The binder covers a largely helical surface of a DUF222 domain-containing protein from Streptomyces. This surface combines a tryptophan and a run of aliphatic side chains with several glutamines and a group of aspartates. The binder is an 87-residue minibinder that meets it mainly through its second and third helices.

Target sequence: MAWIQAQQVGLLADIEADALDARPDGMGWADYDWDFACEDVACALKLSGNTAAERLAVATALEGRFPTTVGLLERGEICYLQAKAVTEVTGTLDPEAAGRVEAMVLPKMPGQSVGQTRRALNRRC

Starting binder sequence: SLEAQVDRLWGEAQALAKEMQAAKTKAEVEATYPRAKAKVQQLLAKMKEFKRNTPKSPKNLAIRRRQALQPLETLQIMAEALIKANQ

Predicted starting complex, target first:
């Protein structure tokens, strides 16, 4: 369910932000809670640590850089792998360039396969 | 309080998720899924309301976000199972 996946993206991004906000000012190292964010996600979703870290990174990128893409996922107009591809293919671009690529490809994405979406994104990078 | 309301909604969402996981038939899952989804929607909406009325994100809200992952993942697993069963 794409709607559910969009809610998971939002929660995961918030969990990452909570972990960053909970870090001690400057170099404080005694607080253990954010060290467990990835492990808590892995436990809750029954994933490997590497897969949980990937889910957190993709969610943070989607919510931080591509909220319009998240909107399409929430409405079921694209699948999760298309949304993930946006983050992966644009990963080397600065935020402004990544946003321009997103804007050019988004109108076509609902009619595309995952592979077509990846190729369309690559042509504009 | 909003925090108490979030706690109540989480408990109810988790109970419905457990009910779905204990279901032995497609019909039992189909009967429970809409109630579980509605409850998870209520929980997520209440968490957003809590955040708007509590500008600093307290540790309690952060914990509840991690707890909400479980009932939401249960909905995803059961939705996939229902789609497969209807093919």
């Amino acid at each position: 369910m794409a709607w559910i996946q969009a809610q998971q993206v939002g929660l995961l991004a918030d969990i990452e932000a909570d972990a960053l906000d909970a870090r001690p000012d400057g170099m404080g190292w005694a607080d253990y809670d954010w060290d467990f964010a990835c492990e808590d996600v892995a436990c809750a979703l029954k994933l490997s640590g590497n897969t949980a870290a990937e889910r957190l990174a993709v969610a943070t990128a989607l919510e931080g850089r591509f909220p319009t893409t998240v909107g399409l996922l929430e409405r079921g107009e694209i699948c999760y792998l298309q949304a993930k591809a946006v983050t992966e293919v644009t990963g080397t671009l600065d935020p402004e360039a990544a946003g321009r690529v997103e804007a050019m490809v988004l109108p076509k994405m609902p009619g595309q396969s995952v592979g077509q979406t990846r190729r369309a994104l690559n042509r504009r990078c | 309080s909003l925090e108490a309301q979030v706690d109540r909604l989480w408990g109810e969402a988790q109970a419905l998720a457990k009910e779905m996981q204990a279901a032995k038939t497609k019909a039992e899952v189909e009967a429970t899924y809409p109630r579980a989804k509605a409850k998870v929607q209520q929980l997520l909406a209440k968490m957003k309301e809590f955040k708007r009325n509590t500008p600093k994100s307290p540790k309690n809200l952060a914990i509840r976000r991690r707890q909400a992952l479980q009932p939401l993942e249960t909905l995803q697993i059961m939705a996939e199972a229902l789609i497969k069963a209807n093919q």

Every structure and binding outcome described here is computed rather than measured. Each design makes swaps in the binder and is compared with the parent sequence, the best design up to that point.

The first design pairs L44→A with L75→M, and predicted binding goes down. In the second helix, L44 rests against target Q7 and L11, whereas alanine only grazes Q7. In the third, M75 remains as peripheral as the leucine it replaces. Lost hydrophobic contact is a plausible cause, although binder V40 now reaches target W3 and the two swaps cannot be separated here.

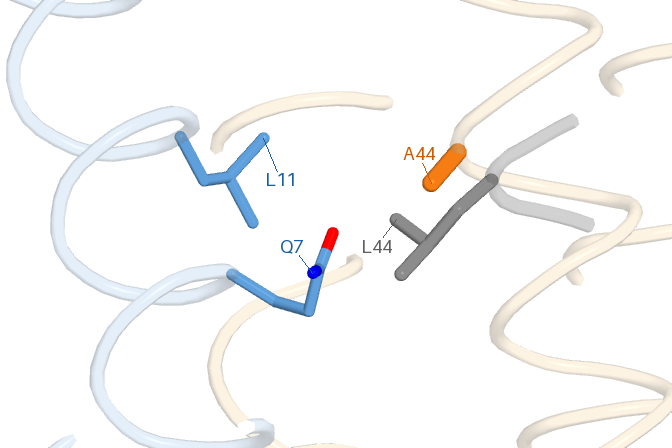
L44→A beside target Q7 and L11, with the old side chain in gray, the new one in orange and target residues in blue. Throughout, dashed lines are the polar contacts of just the one model drawn; the description keeps to bonds found in a majority of the models.

After Q41→E and I77→T, binding is predicted to be essentially unchanged. Glutamate at position 41, in the second helix, lies against target W3 as the similarly shaped glutamine does. Position 77, in the third helix, has no consistent contact with the target in either form.

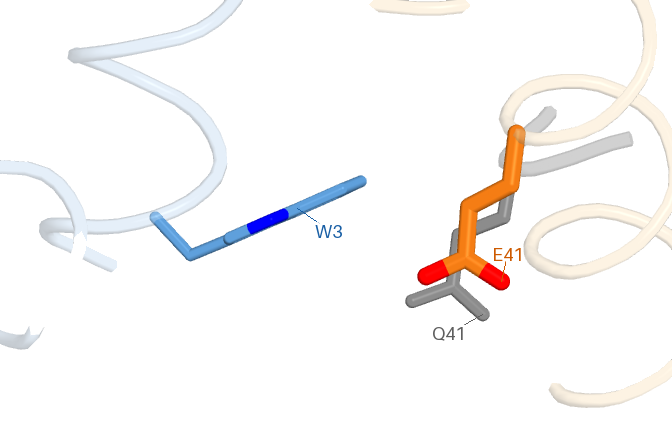
Q41→E beside target W3.

For the binder carrying A62→E and I77→K, modelled association is strongly disfavored. A62, in the third helix, sits against target D18, so glutamate there brings two negative charges together. Repulsion is the likely explanation, since position 77 still stays clear of the target, but an indirect effect of the lysine remains possible.

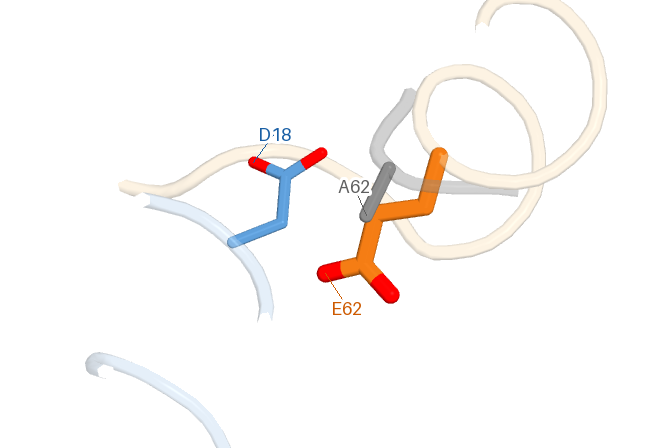
A62→E beside target D18.

With A68→L and Q76→E, both in the third helix, computed binding deteriorates. L68 engages target L11 more fully than alanine, and E76 reaches target M1 as well as I4. Elsewhere, binder K51 gains contact with target D14, while binder L44 loses L11. The new leucine may displace an existing interaction, though the added charge could also contribute.

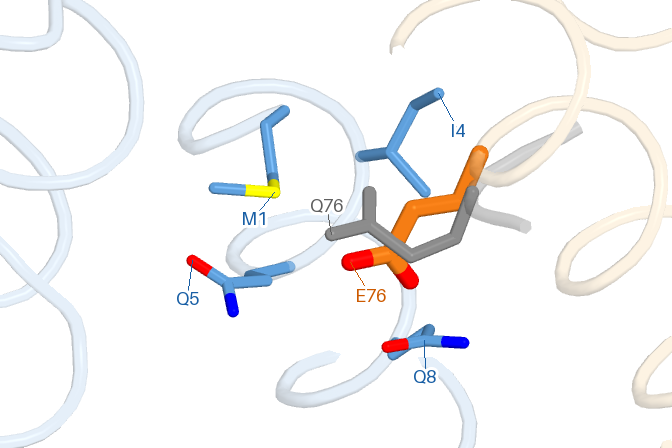
Q76→E beside target M1, I4, Q5 and Q8.

The binder bearing Q41→E and A79→K is expected to hold the target better than the parent sequence. E41 keeps the contact with target W3, and K79, in the third helix, only skims target I4, as alanine does. The contacts do not explain the gain. Both swaps pass into the parent sequence.

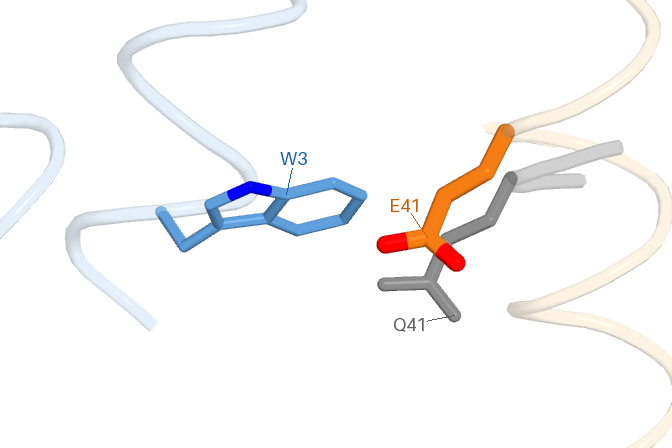
Q41→E next to target W3.

For E41→I with Q76→N, the prediction is that binding goes up. Isoleucine offers target W3 a wholly nonpolar side chain, which should suit an indole ring. The shorter N76 keeps target I4 but no longer reaches M1. Neither swap can be credited alone, and both are carried forward.

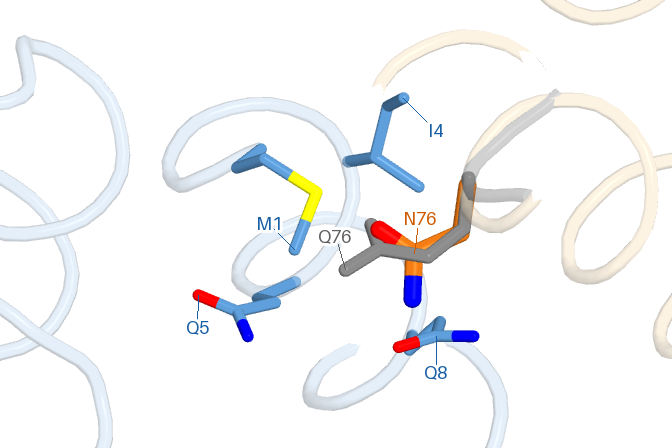
Q76→N beside target M1, I4, Q5 and Q8.

Predicted binding after A68→Y is sharply reduced. Despite its size, tyrosine makes only the same glancing contact with target L11 as alanine, and the nearby change is a gain, with binder L75 settling against target I4. The contacts leave the loss unexplained, but together with the earlier leucine, the result suggests that position 68 accommodates bulk poorly.

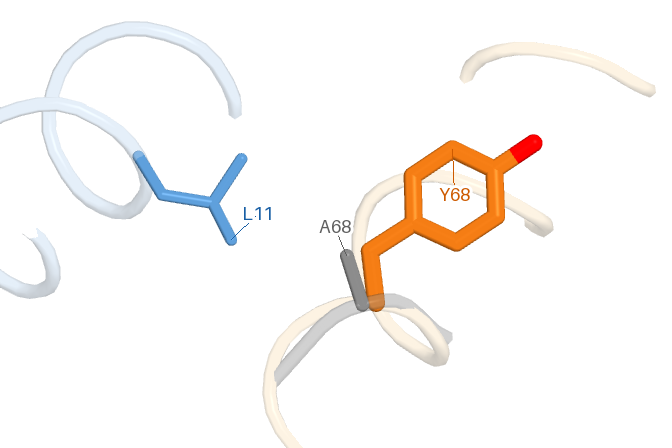
A68→Y beside target L11.

For the design carrying K48→Q, computed association is disfavored relative to the parent sequence. This second-helix position is marginal, with lysine brushing target Q7 and glutamine brushing target D14. Removing a positive charge near an acidic surface may weaken longer-range attraction.

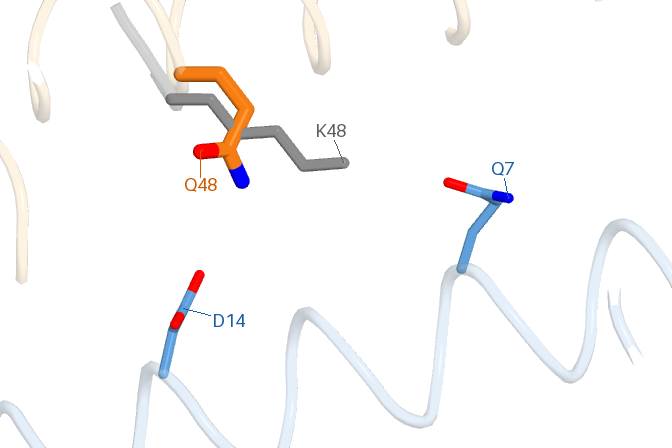
K48→Q beside target Q7 and D14.

With L44→A alone, modelled binding deteriorates severely. Alanine again gives up the close fit against target Q7 and L11. A salt bridge from binder R65 to target D14 and a contact from binder K79 to target M1 do not compensate. This design isolates the swap and supports the inference that the leucine's nonpolar bulk anchors the second helix.

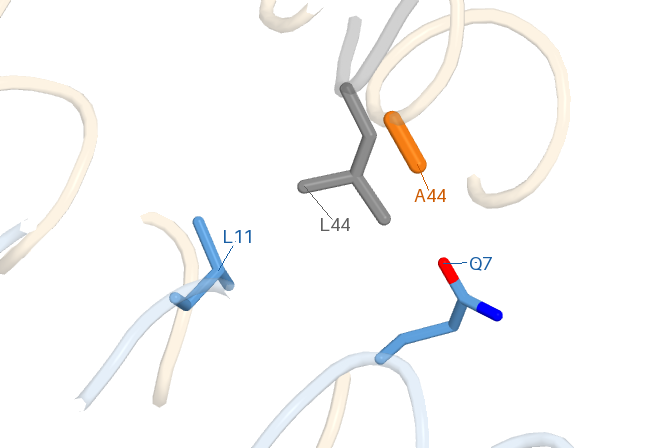
L44→A next to target Q7 and L11.

The binder bearing E73→T and N76→I is predicted to hold the target less well than the parent sequence. In the third helix, T73 preserves the hydrogen bond to target Q8 and the contact with L45, while I76 extends from target I4 to Q5 and Q8. Binder S57, however, loses its hydrogen bond to target D18. That loss, or placing a nonpolar group against polar glutamines, may outweigh the added contact.

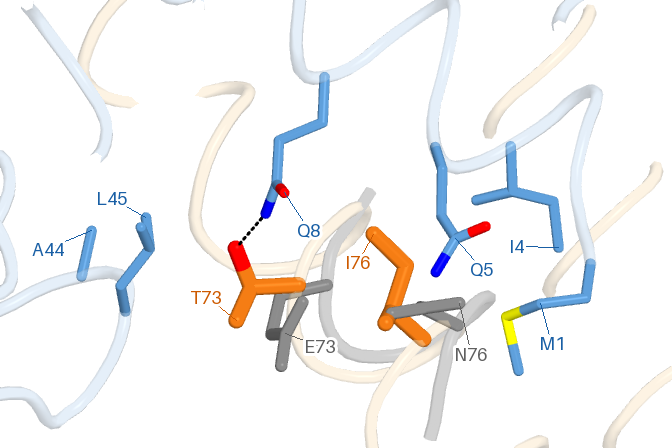
N76→I and E73→T among target M1, I4, Q5, Q8, A44 and L45.

For R65→Y with E80→D, both in the third helix, predicted binding falls steeply. R65 lies along target L11 and D14 and forms a salt bridge with D18. Tyrosine keeps L11 and D14 and adds I15, but loses D18, as does binder A62. Position 80 touches target M1 either way. The missing bridge, the rigid ring or the shorter acid could each contribute.

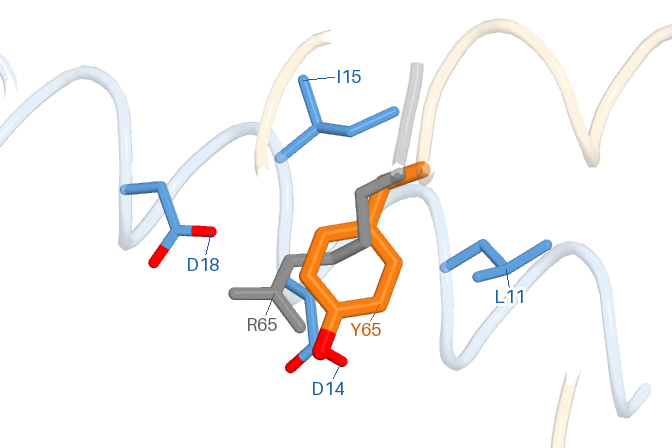
R65→Y beside target L11, D14, I15 and D18.

Binding after R65→M alone is computed to be about the same. Methionine cannot form the salt bridge, yet it spans target L11, D14, I15 and D18. Binder A62 again leaves D18, while binder K79 and I83 gain target M1. The bridge thus appears dispensable when a flexible chain fills the site, and its loss alone is unlikely to explain the tyrosine design.

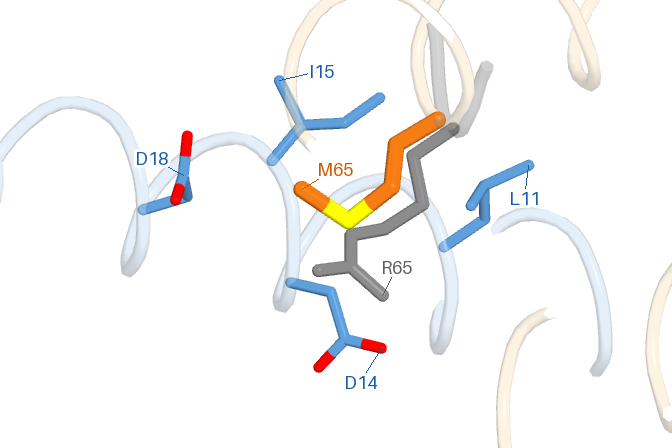
R65→M beside target L11, D14, I15 and D18.

For the binder carrying K56→N and S57→T, predicted association is on par with the parent sequence. Both lie in the loop between the contacting helices. N56 gives up only a faint contact with target D21, and threonine, which retains a hydroxyl group, keeps the hydrogen bond to target D18 while fitting against that residue.

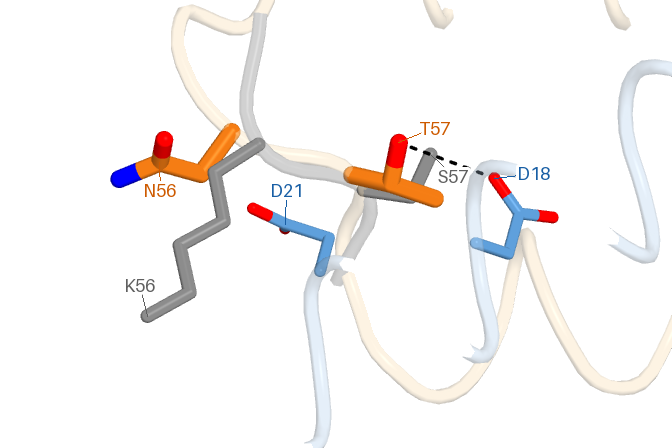
S57→T and K56→N beside target D18 and D21.

With R66→H and L69→Y, modelled binding deteriorates greatly. In the parent's third helix, R66 contacts target I15 and A37 and pairs with D40, while L69 nestles among target L11, L12, I15, V41 and A44. The variant cannot be placed reliably on the target, so its contacts are unknown. Tyrosine may overfill the hydrophobic site, and the shorter, mostly neutral histidine is probably a poor partner for D40.

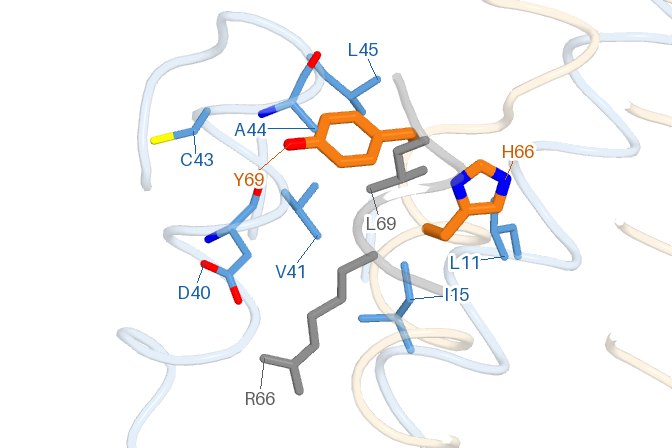
L69→Y and R66→H, with the variant laid onto the parent's pose, among target L11, I15, D40, V41, C43, A44 and L45.

The binder bearing N76→K and E80→D is expected to hold the target about as well as the parent sequence. K76 reaches target M1 and Q5 in addition to I4, D80 stays on M1, and binder R65 gains a salt bridge to target D14. Added contacts again bring no clear benefit. The tolerance of D80 here also points toward tyrosine as the liability in the R65→Y design.

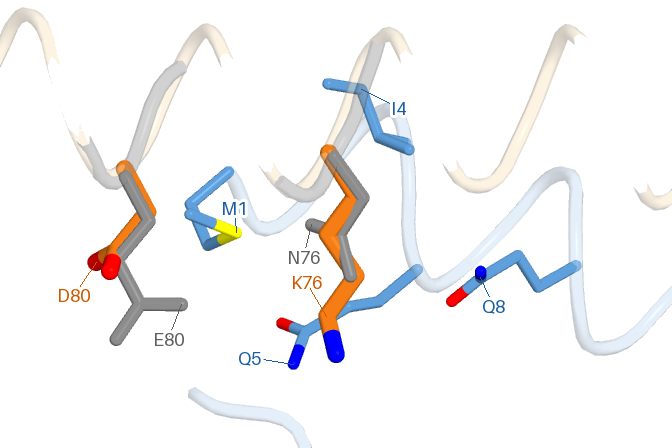
N76→K and E80→D beside target M1, I4, Q5 and Q8.

For P58→K, predicted binding rises by a large margin. Neither residue makes lasting contact with the target from this position at the start of the third helix, but the binder shifts as a whole. Binder K56 forms a salt bridge with target D21, and binder V40 meets target W3. Meanwhile, binder S57 and A62 release target D18, and binder R65 leaves target L11. Removing proline's backbone constraint may let the helix reseat, and the added charge may suit the acidic surface. The swap is kept.

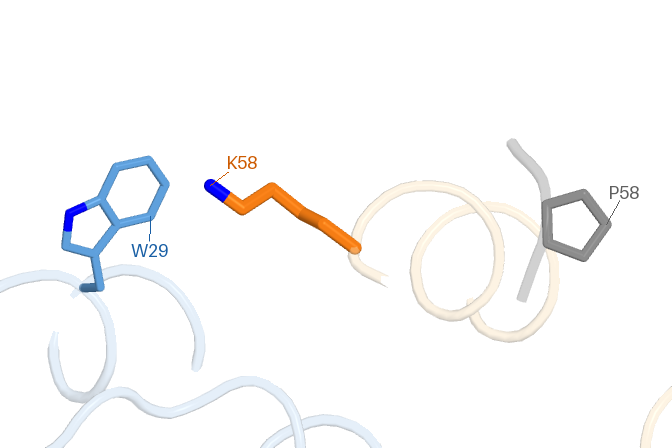
P58→K, with the old binder laid onto the new pose and target W29 drawn.

This design is the best overall. It differs from the start by Q41→I, P58→K, Q76→N and A79→K, and is predicted to bind far better, with a confidently modelled interface.

Final binder sequence: SLEAQVDRLWGEAQALAKEMQAAKTKAEVEATYPRAKAKVIQLLAKMKEFKRNTPKSKKNLAIRRRQALQPLETLNIMKEALIKANQ

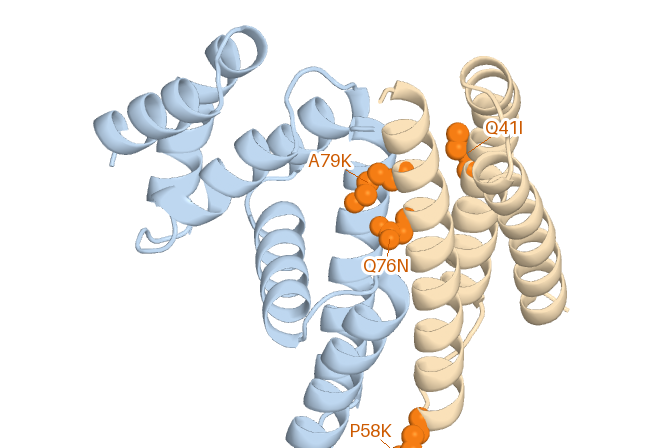
The final complex, with the target in pale blue, the binder in pale orange and side chains that differ from the start as orange spheres.

The predictions favor a binder that covers the target's hydrophobic residues with moderately sized nonpolar side chains. On the binder's second helix, V40 and I41 meet target W3, and L44 rests on target Q7 and L11. On the third, in the final pose, A68 and L69 cover target I15, L72 sits among target L11, L12, V41 and L45, and L75 lies against target I4. Toward the edge, binder N76 meets target L45, while K79 and I83 reach target M1.

Opposite the aspartates, the predictions favor long, basic side chains: binder K51, K56, R64 and R65 pair with target D14, D21, D18 and D40, respectively. Not every bridge need be essential, since methionine serves at position 65 in the earlier pose. Lysine is strongly preferred to proline at position 58, even without direct contact.

The predictions disfavor truncating binder L44, placing tyrosine at 68 and neutralizing K48. Less certainly, because the swaps come in pairs, they argue against an acid at 62, aromatic rings at 65 or 69, and histidine at 66. All of these cautions derive from the pose before the shift.